# Substitutions in a nanobody against a Cellulophaga AIG2-like protein

The target was a gamma-glutamylcyclotransferase AIG2-like domain-containing protein from Cellulophaga.

Target sequence: MNTYLFSYGSLQEIEVQLKLYGRKLIGVKDSLQGYQISDEKVAALYPILIKATEKNSSVNGLVFQISAKELVVSDDYEGHEYHRIAITLTSGKKAWCYVKPQ

Starting nanobody, numbered sequentially along the chain: QVQLVESGGGLVQAGASLRLSCAASGSTFDNLRDVMGWYRQAPGKQRELVAAIDLSGGITNYADSVKGRFTISRDRAKNMVYLQMNSLKPEDTAVYYCNFKNLGRRSAEDSWGQGTQVTVSS

Folding the sequences together gives this model.
Amino acid sequence: MNTYLFSYGSLQEIEVQLKLYGRKLIGVKDSLQGYQISDEKVAALYPILIKATEKNSSVNGLVFQISAKELVVSDDYEGHEYHRIAITLTSGKKAWCYVKPQ
Amino acid sequence: QVQLVESGGGLVQAGASLRLSCAASGSTFDNLRDVMGWYRQAPGKQRELVAAIDLSGGITNYADSVKGRFTISRDRAKNMVYLQMNSLKPEDTAVYYCNFKNLGRRSAEDSWGQGTQVTVSS
């Protein structure tokens, strides 16, 4: 069973994909309306997705089709700093997305 | 425990370049959530971020004050992290510290080197 994962961060990197999944993923450009990237970062590097305070804010990223096993691997990689939520992308595609808990 | 040793500091004139090195040991450095960075502390000021880099070198972050002048890089085979500092200014004078953070599930780590002095004279 396959699912979709929207990434705005390090899961877009090919080296990360190869190490986590053993394969290069095929990413399709998409965006998430109503969100923005925070000024704050995790470990001075990693982006934090937050609900937008301004109209028409969106976050660009890539959507990947992954297996159920690959989703479990993704959960381990994101660790306790992030959890996943269900979202609907601008394309209408339903996907998972990792966010920092508030 | 990760150990970090900085080198490459010194006294230079404004406009010069320096390259700082950080030798890292005591870990396998193969966790994708490992982050290396350079911080600096001038006399009487708080330690501030200069640059950070992830394991792959694909994600970097720079303080606004050094963008376009400083470049962070790493050599994974040698467990080295570098900071190339170009167009140095007197306000870059500080002790520069190498930092290692591990954001792994099982242990968080935040390790610091002893620092290397950089002094930029006008």

All structures and binding effects here were computed, and none were measured.

## Trial 1: R33Q and L103G

The nanobody's Arg33, in CDR1, packed against the target's Tyr77 and hydrogen-bonded to its backbone, while Leu103, in CDR3, rested on target Ala43 and Tyr46. Put simply, the pair left predicted binding about as tight as before, and the starting design remained the current lead.

Gln33 preserved the Tyr77 interactions. Gly103 made no lasting contact, but the binder's Arg105 gained packing and a salt bridge to target Glu78, perhaps compensating.

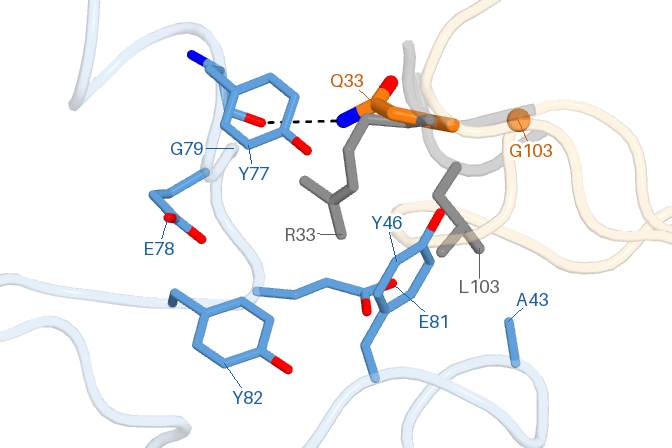
R33Q and L103G near target Ala43, Tyr46 and Tyr77, with old side chains gray, new ones orange and target residues blue. The close-ups each come from a single predicted structure, whose polar contacts are dashed; only those that persist from model to model count as bonds in the text.

## Trial 2: T60Y

Thr60, in CDR2, only grazed the target's Leu45. Predicted affinity improved with T60Y, which became the current lead.

Tyr60 was just as peripheral, so any benefit was probably indirect. The binder's Arg33 shifted, trading its bond to Tyr77 for hydrogen bonds with target Ser10 and Tyr46 and packing against Glu78.

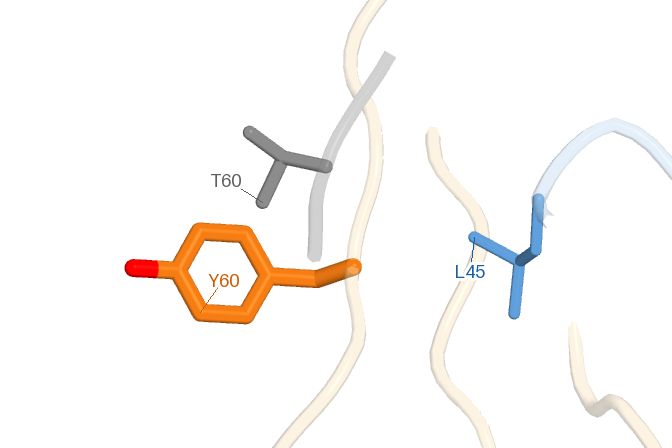
T60Y beside target Leu45.

## Trial 3: S56Q and R106Q

Ser56, in CDR2, had a backbone hydrogen bond with target Lys19, and Arg106, in CDR3, brushed His80. These substitutions yielded a binder predicted to grip less firmly than the current lead, and were dropped.

Both glutamines made only glancing contact. Losing the Lys19 bond, along with Arg33's bonds to target Ser10 and Tyr46, may explain the decline.

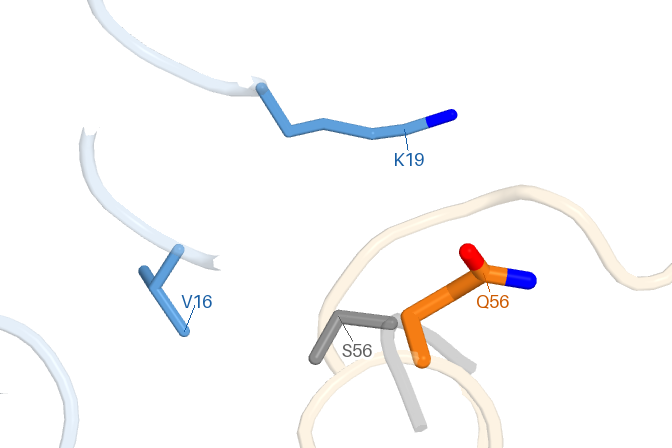
S56Q near target Val16 and Lys19.

## Trial 4: Y60W

The binder's Tyr60 sat at the fringe of target Leu45. Introducing Y60W left predicted binding essentially intact, and tyrosine stayed.

The contacts were unchanged, suggesting that either aromatic ring suited this position.

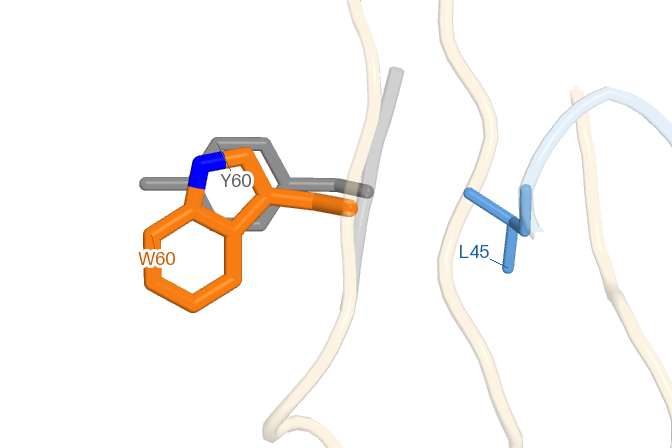
Y60W beside target Leu45.

## Trial 5: I53L and G104L

Ile53, in CDR2, skimmed target Leu45, while Gly104, in CDR3, hydrogen-bonded through its backbone to His80. The pair greatly weakened predicted binding and was discarded.

Leu53 still skimmed Leu45, but Leu104 lost steady contact, and Arg33 let go of target Ser10. Glycine allows backbone shapes that other residues resist, which may matter here, although I53L could also have been responsible.

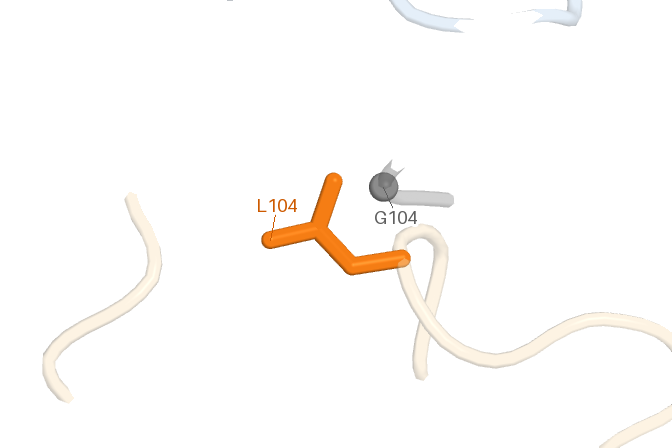
G104L, with no target residue close enough to draw.

## Trial 6: R33H

The binder's Arg33 lay against target Tyr46, Tyr77 and Tyr82, hydrogen-bonding to Ser10 and forming a salt bridge with Glu78. In short, R33H made the modelled binder stick less tightly, so arginine stayed.

His33 kept the packing but lost the Ser10 bond and the salt bridge. Shorter and mostly uncharged, histidine was probably a poorer partner for Glu78.

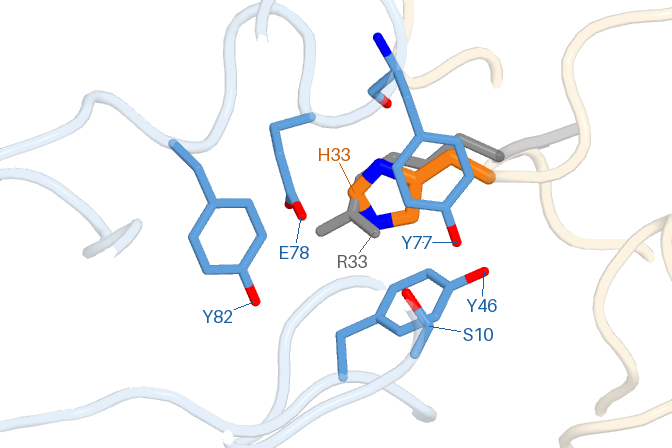
R33H among target Ser10, Tyr46, Tyr77, Glu78 and Tyr82.

## Trial 7: G104E and R105L

In CDR3, Gly104 bonded to target His80 and Arg105 formed a salt bridge with Asp76. Predicted affinity was compromised, and neither substitution was kept.

Both new residues merely brushed His80. Removing a positive charge and adding a negative one probably suited this acidic stretch of the target poorly.

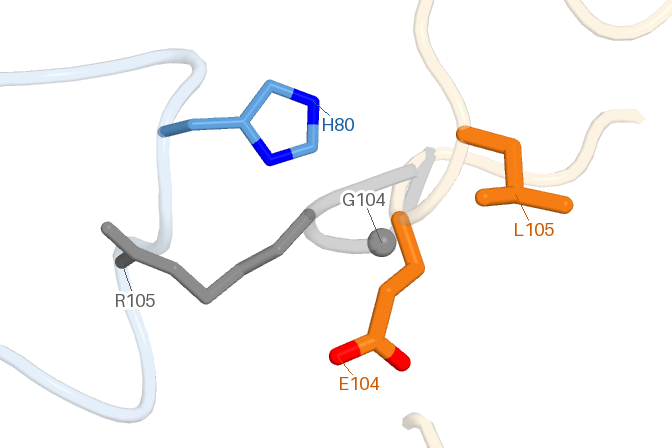
G104E and R105L near target His80, with the old binder laid onto the new pose.

## Trial 8: I59E and G104A

Ile59, in CDR2, packed against target Ser10, Glu13, Val16 and Leu45, while Gly104 held His80. The resulting binder was expected to grip less firmly, leaving the current lead in place.

Glu59 gave up that packing and brought a negative charge close to Glu13, a likely source of repulsion. Ala104 also lost the His80 bond, so either could have contributed.

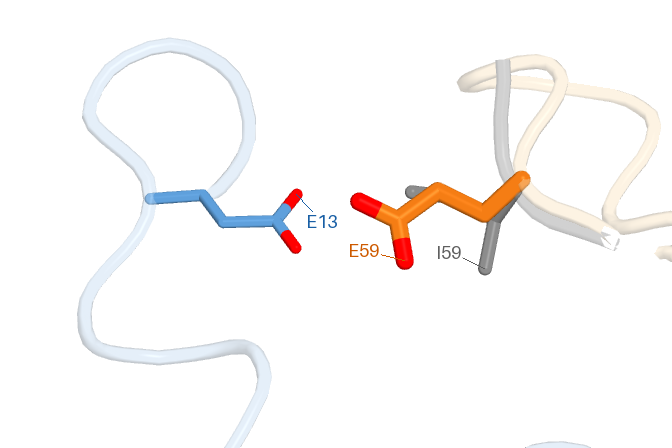
I59E near target Glu13, with the old binder laid onto the new pose.

## Trial 9: D54Y and G104D

Asp54, in CDR2, lightly touched target Val16, Leu45 and Tyr46, and Gly104 bonded to His80. Introducing the pair sharply lowered predicted binding, and it was set aside.

No reliable pose emerged. Crowding by tyrosine, or an aspartate near the target's acidic residues, are possible explanations.

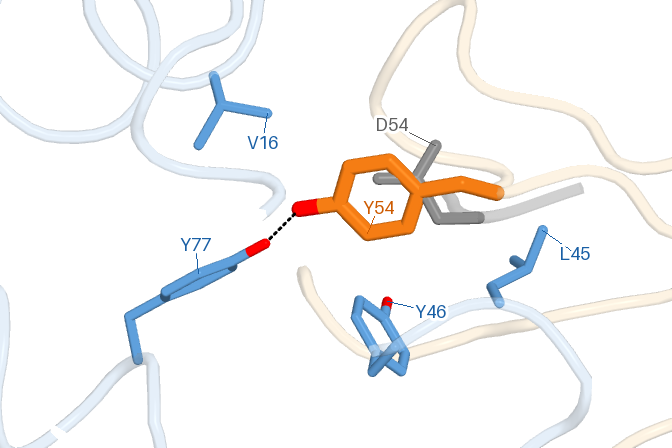
D54Y near target Val16, Leu45, Tyr46 and Tyr77.

## Trial 10: V35L and D54L

Val35, in CDR1, nestled against target Ala43, Leu45 and Tyr46, with Asp54 at the edge of the same patch. These substitutions severely weakened predicted binding and were not retained.

The binder could not be placed with confidence. Leucine suits hydrophobic surfaces, but this one may have lacked room for the pair.

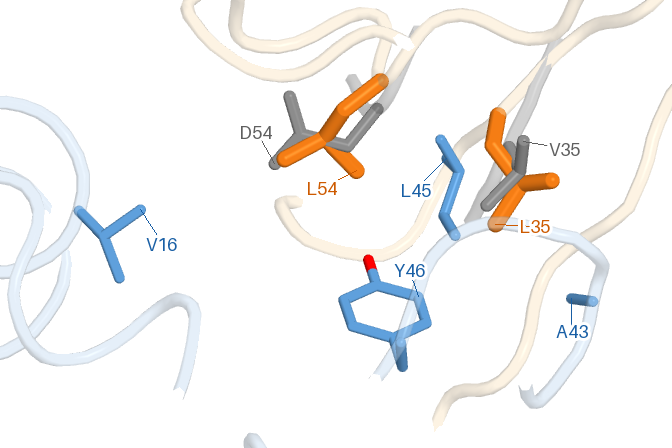
V35L and D54L near target Val16, Ala43, Leu45 and Tyr46.

## Trial 11: R33F and I53L

The binder's Arg33 reached past the target's tyrosines to Glu78, while Ile53 hardly met Leu45. Put simply, the variant was predicted to stick far less tightly, and it was dropped.

Its pose was too uncertain to interpret. Phenylalanine cannot form a salt bridge, but I53L had also appeared in an earlier steep decline.

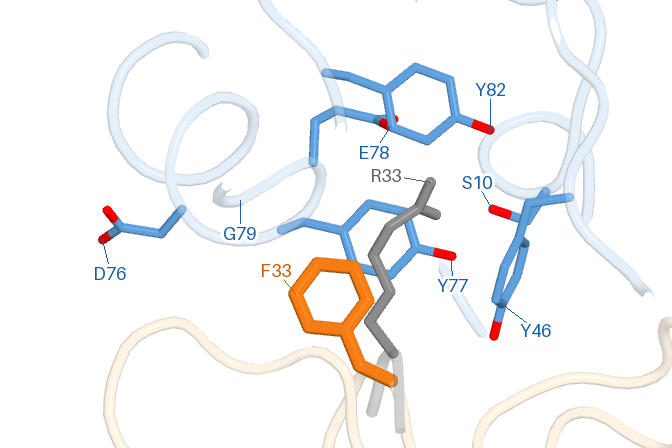
R33F near target Ser10, Tyr46, Tyr77, Glu78 and Tyr82.

## Trial 12: R33V and G57R

Arg33 again started from its contacts around target Glu78, and Gly57, in CDR2, grazed Glu15. Predicted affinity was badly compromised, so the current lead stood.

No trustworthy pose was found. Valine lacks arginine's reach and charge, though replacing Gly57 might equally have disturbed CDR2.

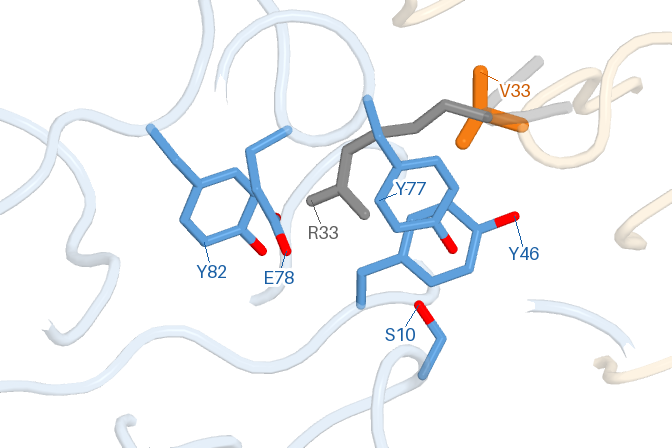
R33V near target Ser10, Tyr46, Tyr77, Glu78 and Tyr82.

## Trial 13: G57E and R106Q

The binder's Gly57 and Arg106 had only faint contact with target Glu15 and His80, respectively. The pair yielded a looser predicted grip and was not carried forward.

Glu57 made no stable contact, Gln106 still brushed His80, and Arg33 lost its bonds to target Ser10 and Tyr46. Both substitutions made the binder more negative, plausibly a drawback against this acidic surface.

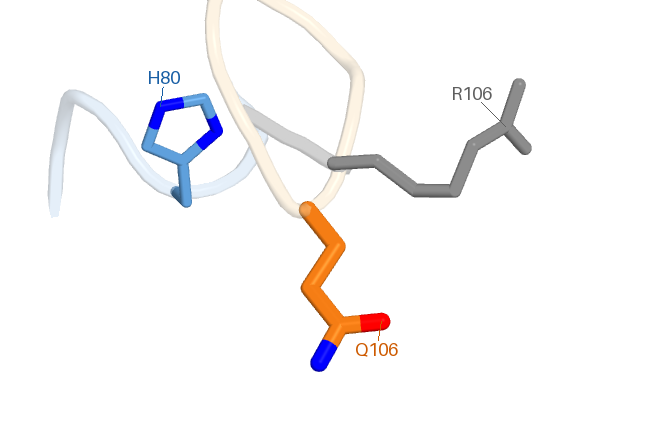
R106Q beside target His80.

## Trial 14: L32T

Leu32, in CDR1, packed against target Lys19 and Tyr77. Introducing L32T lowered predicted binding, and leucine stayed.

Thr32 scarcely reached Tyr77, and neighboring Arg33 lost hydrogen bonds to target Ser10 and Tyr46. A small polar side chain probably covered too little surface.

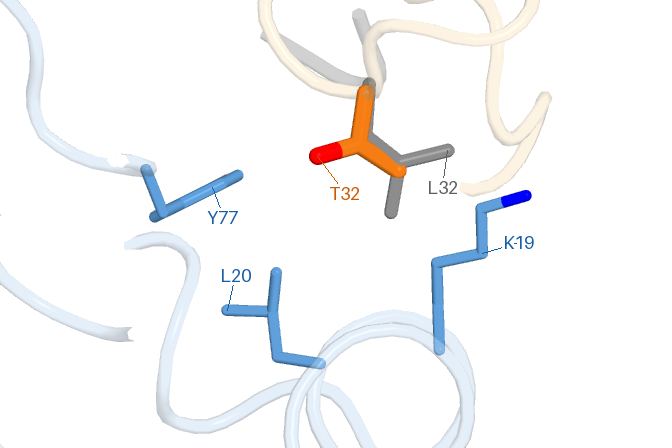
L32T near target Lys19, Leu20 and Tyr77.

## Trial 15: R33K and D54T

The binder's Arg33 engaged target Ser10, Glu78 and the surrounding tyrosines, while Asp54 skirted Val16, Leu45 and Tyr46. Together the substitutions improved predicted binding, and both entered the current lead.

Lys33 lacked the Ser10 bond but kept the packing and salt bridge. Thr54 packed against Leu45 and Tyr46. A compact, neutral residue may have fitted that patch better than aspartate, though the effects were not separated.

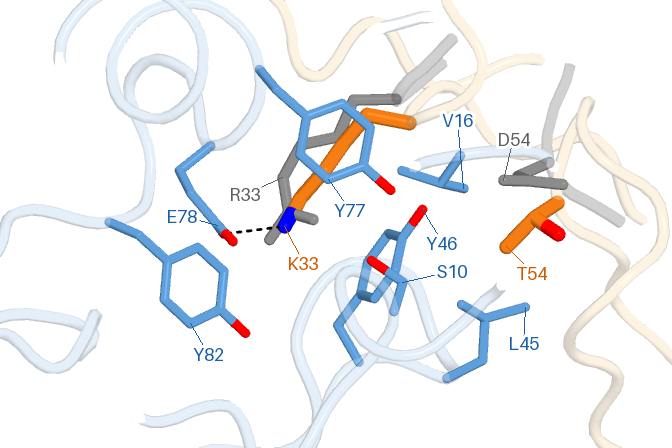
R33K and D54T near target Leu45, Tyr46, Tyr77, Glu78 and Tyr82.

## Trial 16: L32W and L103M

The binder's Leu32 now lay against target Glu15, Val16 and Lys19, and Leu103 against Ala43 and Glu81. In short, the pair made the modelled binder stick more tightly, and both joined the current lead.

Trp32 met the same residues, while Met103 added Tyr46. A broader ring and a more flexible chain may each have improved packing, but neither was tested alone.

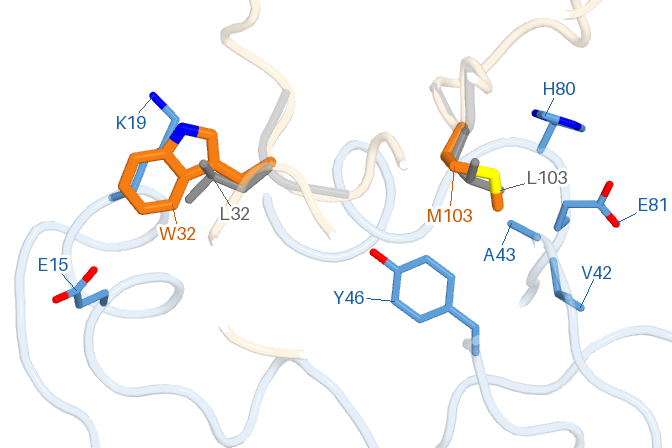
L32W and L103M near target Glu15, Lys19, Ala43, Tyr46 and Glu81.

## Trial 17: I59K and G104R

The binder's Ile59 packed against target Ser10 and Leu45, and Gly104's backbone bonded to His80. Predicted affinity fell, and the pair was dropped.

Arg104 gained a salt bridge with Asp76 but lost the backbone-to-backbone bond with His80. Lys59 lost contact with Leu45, as did the binder's Ala52 and Asn61. The added charge apparently could not offset these losses.

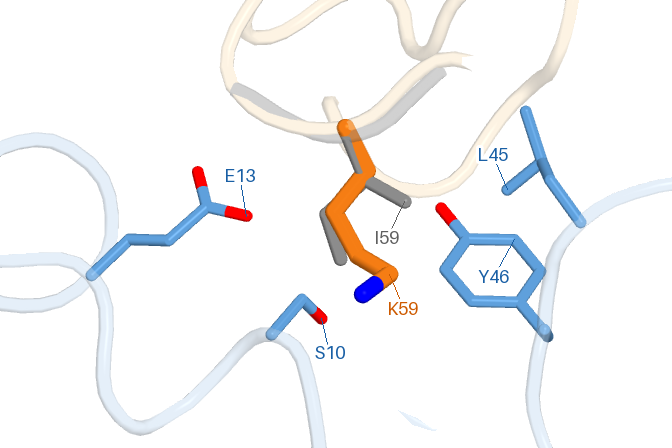
I59K near target Ser10, Glu13, Leu45 and Tyr46.

## Trial 18: I53A and S107T

Ile53 grazed target Leu45, while Ser107, in CDR3, rested on His80. This variant was predicted to grip far less firmly than the current lead and was discarded.

Ala53 remained marginal, Thr107 lost steady contact, and the binder's Asp30, Trp32 and Ser56 each lost an interaction. Ile53 may support the loops from within, though local contacts did not explain so large a drop.

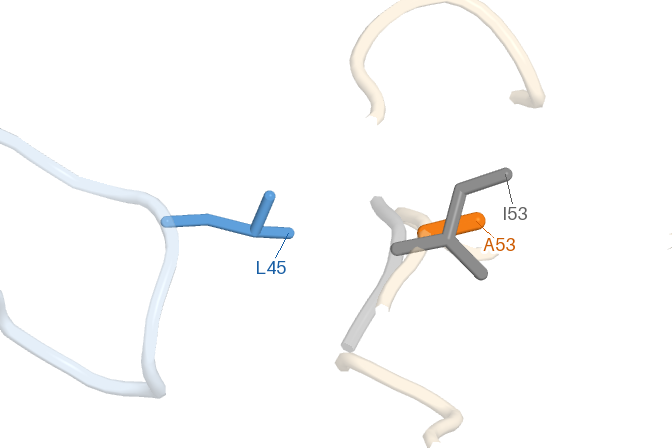
I53A beside target Leu45.

## The final design

The best design came from trial 16 and carried L32W, R33K, D54T, T60Y and L103M. Its predicted binding was far better than the starting nanobody's, with moderate confidence in the interface.

Final sequence: QVQLVESGGGLVQAGASLRLSCAASGSTFDNWKDVMGWYRQAPGKQRELVAAITLSGGIYNYADSVKGRFTISRDRAKNMVYLQMNSLKPEDTAVYYCNFKNMGRRSAEDSWGQGTQVTVSS

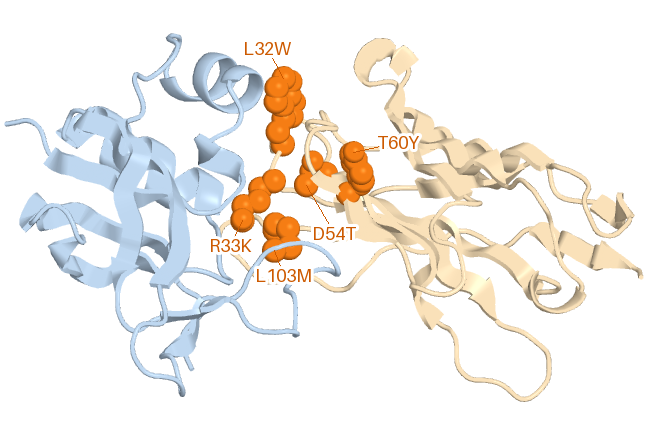
The final complex, with the target pale blue, the binder pale orange and side chains that differ from the start as orange spheres.

## What this target wants from a binder

The predictions favored covering the target's Ala43, Leu45 and Tyr46 with the binder's Val35, Thr54, Ile59 and Met103, all uncharged and modest in size. They also favored a large hydrophobic residue at binder position 32, against the target's Glu15, Val16 and Lys19, and an aromatic at 60 despite its scant direct contact.

Long, positive side chains suited the target's acidic residues, with binder Lys33 meeting Glu78, Arg105 meeting Asp76 and framework Arg76 meeting Glu15. Gly104 supplied backbone bonds to target His80.

The predictions argued against added negative charge, a charged residue at 59, bulk at 54, and replacing Ile53 or Gly104. Those warnings are tentative, because each came from paired substitutions.